Scientist: The target is an SMI1/KNR4 family protein from Nocardia, possibly just one domain: MSRESADARQDELFRLIWDAMVEAAPPDWLRLDLMYMSVGDATELTLWGAWHEPELRSLDVPEPVELALQELRSTMYKPGEGTWFAARFYLTAPRQEFVIFDFDNDPAFENPIDPSEWRRDIALYPRDPQFVQKWLRELLT

The starting nanobody, numbered sequentially rather than by an antibody scheme, is: QVQLQESGGGLVQPGGSLRLSCAASGTRRGLLYAGWYRQAPGKERELVASIFGIGPTYYAESVEGRFTISRDNVKNTLYLQMNSLKPEDTAMYYCRDIQRDSWGQGTQVTVSS

Predicted starting complex, target first:
């Protein structure tokens, strides 16, 4: 670590997540889709795989993946601007990697979460008023 | 519970086009893995096209190059664009939320001269 930048740690976390997704999937997958949402202590995390269509399977997410996602979320915090609420990791065979982070939109947890989770999250990752969207402001009040 | 409603079916001549829509409600995250299925009289329901995450994952050989599945995340709507329609495409078309295993009621497509 002493010879590596902070960017190197993020690269390491990305590698851990991608590699673990592949390792979790039985062979011959065509596409893997990991979705993670985090606000305060509330999380939703899924991993789905598709094989020779139309086969679809829900896969168990290895524990190191959620820990890596939690760390990645904290490293991507920008003071006054916040961090992302949702991340989507896509793998297309053989190894095309694509990730999306959503900093601004309501992550729309499938199970509604306690408003206190939003207040807790904003206390950990503060946002200046111009980075607080109307939907988020409504949740905080 | 996710509710799906198809529309856009109808009667069309061979070579014509139709666009099917499937509006999803009752979900905060929308349709993550979804597909169009069809069932002709006396036949089993078959997968026509599916979309997973970023883009399409499957097309049946009989429709490849003619049909396009797509999704509008703002409208929470799944589409099937059907071009160069053939009499063999005549069927009831169903939208399915594959992740949640929920089905729409279907929309009829009839391709006839």
């Amino acid at each position: 670590m002493s010879r590596e930048s902070a960017d190197a740690r993020q690269d390491e976390l990305f590698r851990l997540i991608w590699d673990a997704m592949v390792e979790a999937a039985p062979p011959d997958w065509l596409r893997l889709d990991l979705m993670y949402m985090s606000v305060g202590d509330a999380t939703e995390l899924t991993l789905w795989g598709a094989w020779h269509e139309p086969e679809l399977r829900s896969l168990d997410v290895p524990e190191p993946v959620e820990l890596a996602l939690q760390e990645l979320r904290s490293t991507m915090y920008k003071p006054g601007e916040g961090t992302w609420f949702a991340a989507r990791f896509y793998l297309t065979a053989p190894r095309q990697e694509f990730v999306i982070f959503d900093f601004d939109n309501d992550p729309a947890f499938e199970n509604p979460i306690d408003p206190s989770e939003w207040r807790r999250d904003i206390a950990l990752y503060p946002r200046d008023p111009q980075f607080v969207q109307k939907w988020l402001r409504e949740l905080l009040t | 519970q996710v509710q799906l409603q198809e529309s856009g079916g109808g009667l069309v001549q061979p070579g014509g086009s139709l666009r099917l829509s499937c509006a999803a409600s009752g979900t905060r995250r929308g349709l993550l893995y979804a597909g169009w299925y069809r069932q002709a009289p006396g036949k089993e329901r078959e997968l026509v096209a599916s979309i997973f995450g970023i883009g399409p994952t499957y097309y049946a050989e009989s429709v490849e190059g003619r049909f396009t599945i797509s999704r509008d995340n703002v409208k929470n709507t799944l589409y099937l664009q059907m071009n160069s329609l053939k009499p063999e495409d005549t069927a009831m078309y169903y939208c399915r939320d594959i992740q949640r295993d929920s089905w729409g009621q279907g929309t009829q497509v009839t391709v006839s001269s």

What is the site like?

Colleague: It spans strands bearing the target's R31, D33, W48, R88 and Y90, a loop around P54 and L56, and an acidic loop from D106 to E110. All structures and binding outcomes here are computed, not measured.

Scientist: Each design mutates the parent sequence, the best so far. True or false: Y33T+F52S+G55Q strengthens predicted binding.

Colleague: False; it gets far weaker, with no reliable pose. In the parent, the binder's Y33 rests on the target's L56, F52 covers the target's R31, D33, W48 and L56, and G55 grazes R31. Losing two aromatic rings probably hurts, though no mutation is isolated.

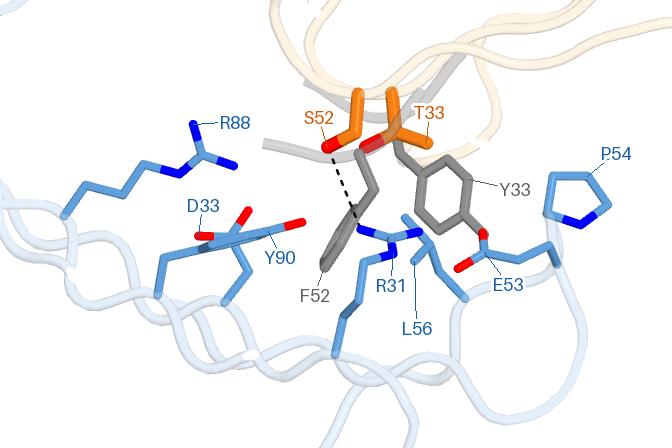
F52S and Y33T near the target's R31, D33 and L56, with old side chains gray, new ones orange and target residues blue. Here and below, any dashes link polar atoms that lie close in one sampled model; the discussion ignores those that don't recur across predictions.

Scientist: How does G55N stack up against the parent?

Colleague: Behind it in predicted binding, with no dependable pose. This CDR2 glycine only skims the target's R31, so contacts explain little. The loop may need glycine's backbone freedom.

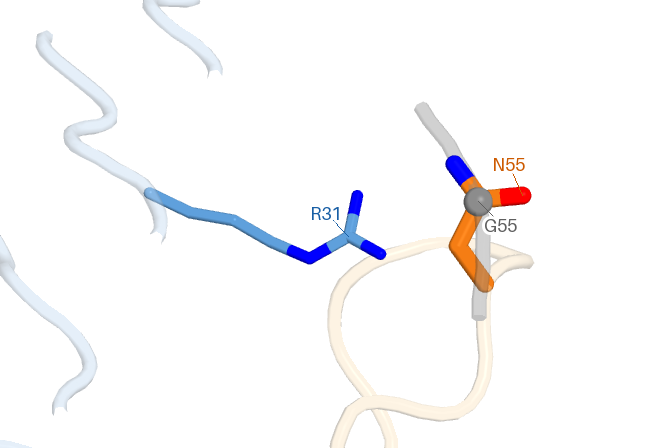
G55N beside the target's R31.

Scientist: Is L32M beneficial, detrimental or neutral?

Colleague: Beneficial, by prediction, so it joins the parent sequence. In CDR1, leucine lies against the target's M35, while the more flexible methionine merely brushes the target's R88. Those contacts don't explain the gain.

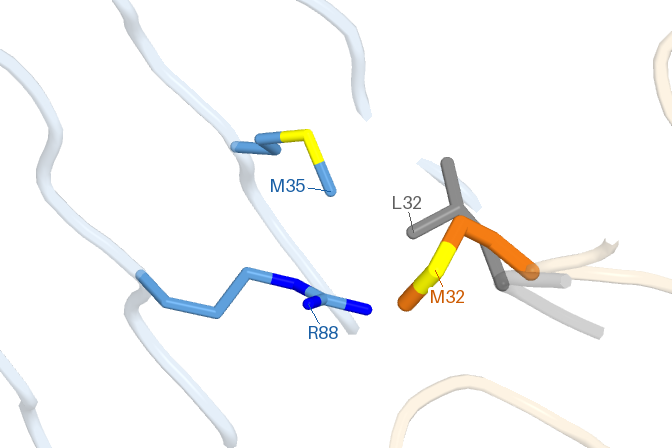
L32M with the target's M35 and R88.

Scientist: Does G53W strengthen binding?

Colleague: No, predicted binding weakens. This CDR2 glycine sits near the target's D33, R88 and Y90. Tryptophan reaches the target's R88 and I100, but the pose shifts. Despite some new contacts, the binder's Y33 loses the target's D33 and W48, suggesting that the bulk displaces a better arrangement.

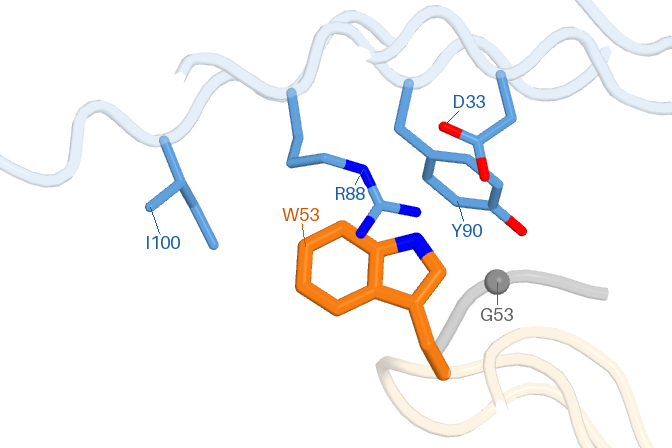
G53W among the target's D33, R88, Y90 and I100.

Scientist: How does R28M compare?

Colleague: Far behind in the predictions, with no credible pose. This CDR1 arginine forms a salt bridge with the target's D106, lies against A108 and hydrogen-bonds to the F109 backbone. Methionine offers length without charge or hydrogen-bond donors, which this acidic loop seems to need.

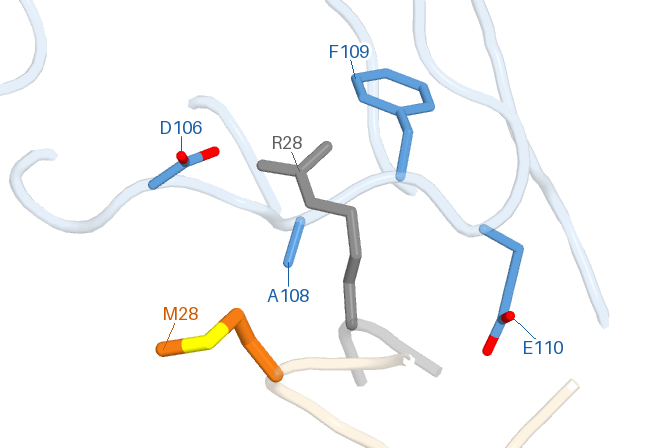
R28M near the target's D106, A108 and F109.

Scientist: Which label fits Y33D?

Colleague: Strongly detrimental in the model, which finds no trustworthy pose. In this parent, the tyrosine contacts the target's W48 and D33, hydrogen-bonding to the latter. Aspartate removes the ring and probably sets one negative charge against another.

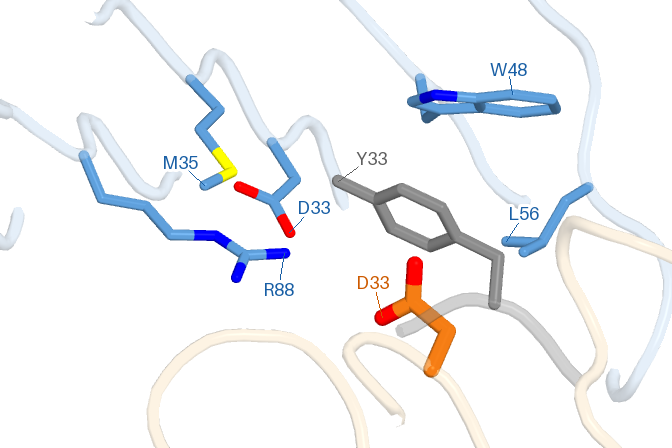
Y33D near the target's D33 and W48.

Scientist: True or false: F52Y+P56R+R100N improves binding.

Colleague: False; predicted binding falls sharply, and the pose is uncertain. The binder's F52 nestles among the target's R31 to D33, W48 to A50 and L56, perhaps leaving no room for a hydroxyl. P56R puts a positive charge near the target's R31, and R100N removes a CDR3 salt bridge to the target's E110. Any could be responsible.

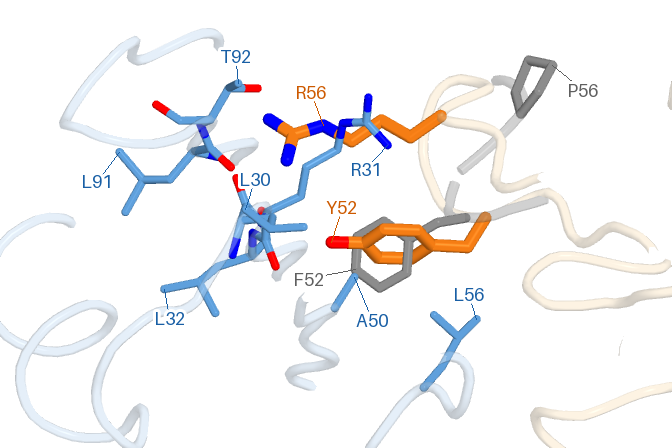
F52Y and P56R, overlaid on the earlier design's pose, near the target's R31, A50 and L56.

Scientist: Where does I54E+Y58F+I98F stand against the parent?

Colleague: Far ahead in predicted binding, and all three are carried forward. In CDR2, E54 keeps isoleucine's contact with the target's Y90 and adds a salt bridge to R88, while F58 keeps the target's P54 and adds A50. In CDR3, F98 adds the target's W48 to its L56 contact. The binder's S50 also gains a hydrogen bond to the backbone of target P54. Charge pairing and fuller nonpolar packing both plausibly help, but the credit is shared.

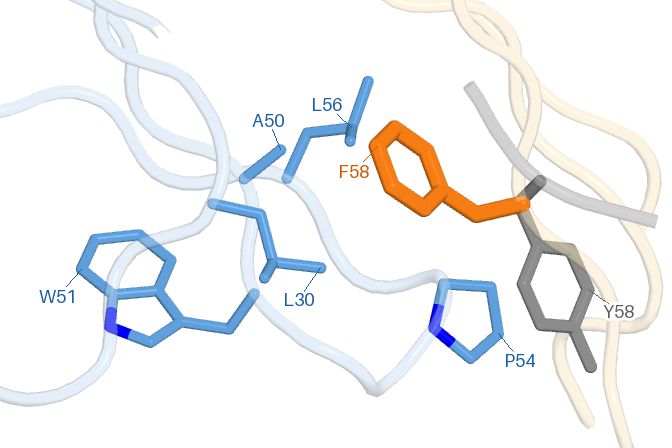
Y58F near the target's L30, A50 and P54.

Scientist: And the reversal M32L: beneficial, detrimental or neutral?

Colleague: Neutral, as predicted, so methionine stays. Leucine trades a glancing contact with the target's R88 for packing against M35. Methionine's earlier advantage apparently depends on the surrounding sequence.

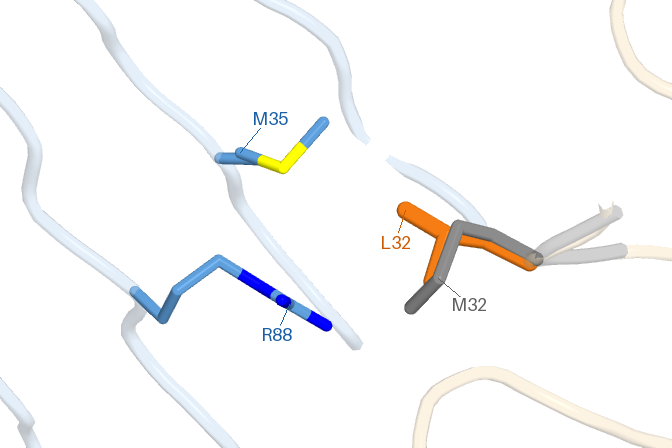
M32L with the target's M35 and R88.

Scientist: Does E54Q+Y59F+Q99I strengthen binding?

Colleague: No, it is predicted to be far weaker. Binder position 59 grazes the target's P54 either way, and position 99 stays against the target's W48. The clearest change is that neutral Q54 loses the salt bridge to the target's R88 and most contact with Y90. That makes it the leading suspect, though it isn't isolated.

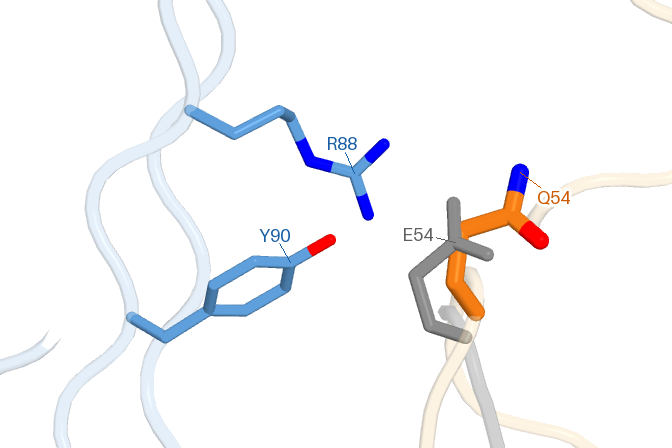
E54Q beside the target's R88 and Y90.

Scientist: How does P56E stack up?

Colleague: Ahead in predicted binding, so it enters the parent sequence. Proline simply leans on the target's R31. Glutamate keeps that contact, adds a salt bridge to it and hydrogen-bonds to the target's Y90, which the binder's F52 and E54 backbone now also engage. A second acid appears to suit this arginine-bearing surface.

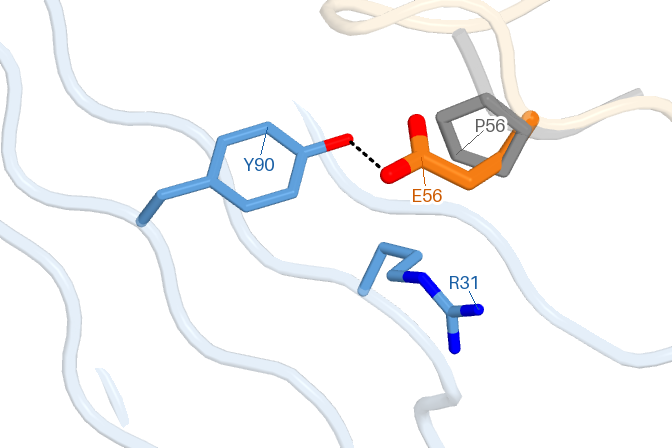
P56E with the target's R31 and Y90.

Scientist: What label does F52N+G53A+F98N get?

Colleague: Detrimental, by a large predicted margin. The binder's N52 retains only a faint touch on the target's R31, and N98 loses the target's W48 and hardly reaches L56. A53, like glycine, makes little contact. Small polar side chains probably cannot replace the two rings, though alanine may contribute to the loss.

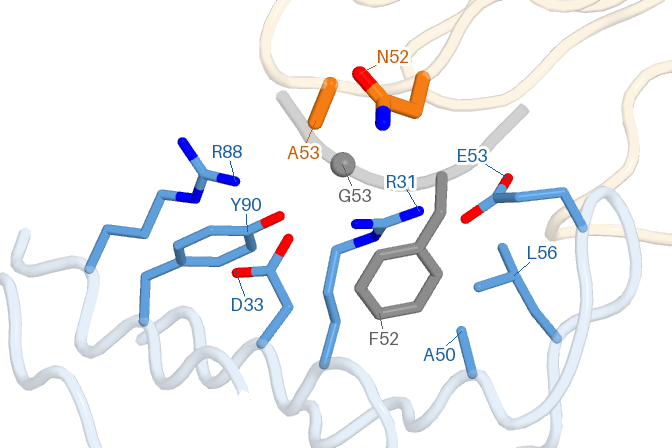
F52N and G53A near the target's R31, D33, L56 and R88.

Scientist: True or false: T27I strengthens binding.

Colleague: False; predicted binding is essentially unchanged, and threonine stays. Its hydrogen bond to the target's E110 disappears, and isoleucine finds no lasting partner. The bond may be dispensable because the binder's R29 and R100 also pair with E110.

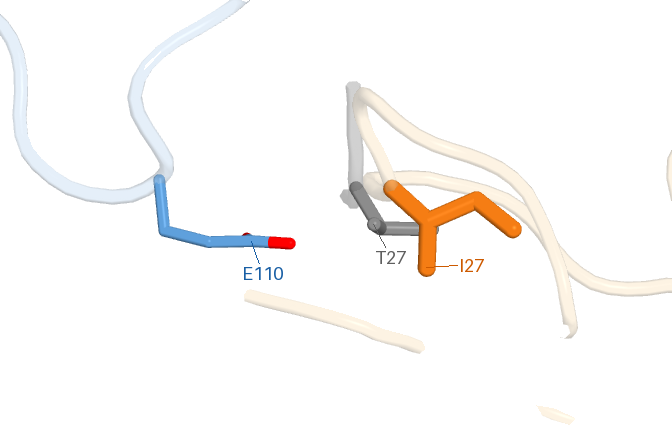
T27I near the target's E110.

Scientist: How does R29S+F58Y+F98M compare with the parent?

Colleague: Far behind, the model predicts. The binder's R29 forms salt bridges with the target's E44 and E110, contacts M37 and hydrogen-bonds to the A108 backbone. Serine manages only a hydrogen bond to E110. Meanwhile, Y58 loses the target's L30, and M98 loses the target's W48. Both charge pairing and packing suffer, so the blame can't be assigned.

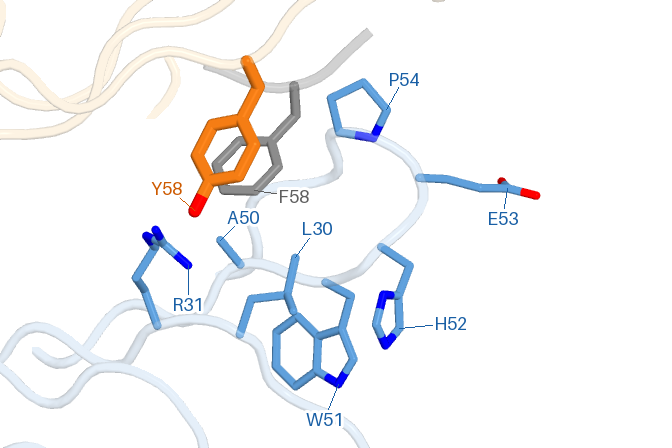
F58Y near the target's L30, A50 and P54.

Scientist: Choose a label for R29F+M32L+F58Y.

Colleague: Heavily detrimental by prediction, with no convincing pose. Phenylalanine cannot make the salt bridges from binder position 29 to the target's E44 and E110. M32L, by the target's M35, was neutral in an earlier parent, so suspicion falls on the lost arginine or on Y58's hydroxyl near the target's L30, A50 and P54.

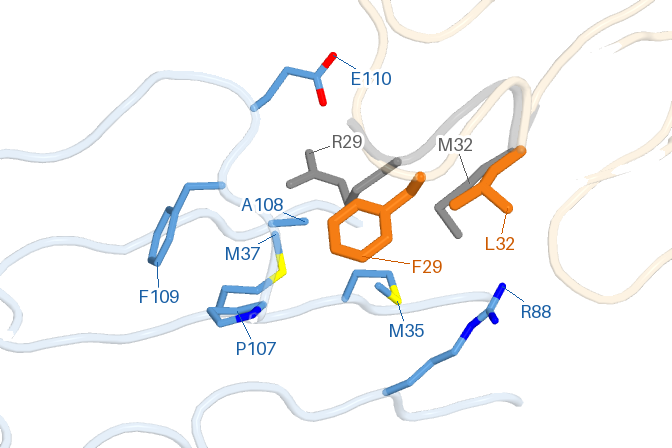
R29F and M32L, overlaid on the earlier design's pose, near the target's M35, M37 and E110.

Scientist: Does S50D improve binding?

Colleague: No, predicted binding gets far weaker. This CDR2 serine touches the target's P54 and L56 and hydrogen-bonds to the P54 backbone, while aspartate keeps only L56. The binder's framework L47 also loses the target's E55. A carboxylate probably fits poorly here, since it cannot donate a hydrogen bond and brings charge to a nonpolar spot.

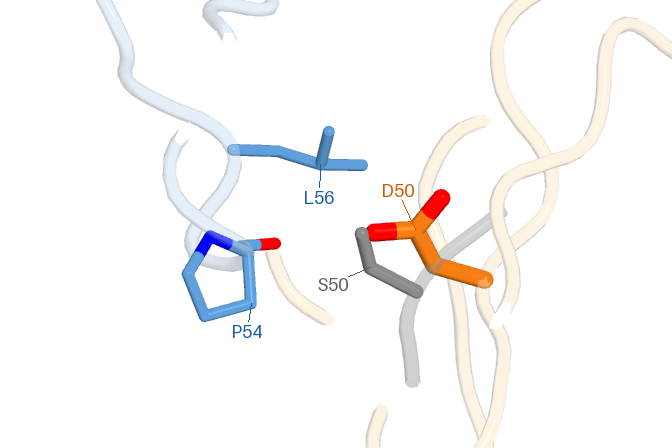
S50D beside the target's P54 and L56.

Scientist: Which design is best overall?

Colleague: The one carrying L32M+I54E+P56E+Y58F+I98F, with a confidently modelled interface and far better predicted binding than the start: QVQLQESGGGLVQPGGSLRLSCAASGTRRGLMYAGWYRQAPGKERELVASIFGEGETFYAESVEGRFTISRDNVKNTLYLQMNSLKPEDTAMYYCRDFQRDSWGQGTQVTVSS

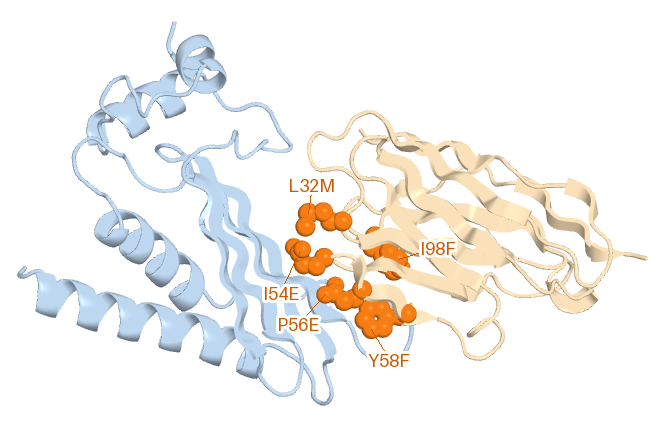
The final complex, with the target pale blue, the binder pale orange and side chains that differ from the start as orange spheres.

Scientist: So what does this target want from a binder?

Colleague: The predictions favor charges matched to each side of an aromatic core. The binder's R28, R29 and R100 meet the target's acidic D106, E44 and E110, while the binder's E54 and E56 pair with the target's R88 and R31 and contact Y90. Between them, the binder's Y33, F52, F58 and F98 cover the surface around the target's W48, A50, P54 and L56. Support is most direct for R28, Y33 and E56, each tested alone; the rest of these rely on combined mutations.

The predictions also favor serine at binder position 50 and glycine at 53 and 55, while 27 and 32 tolerate the swaps tried. They argue against acids at 33 or 50, bulk at 53, neutralizing the paired charges, or trading the core rings for small polar side chains.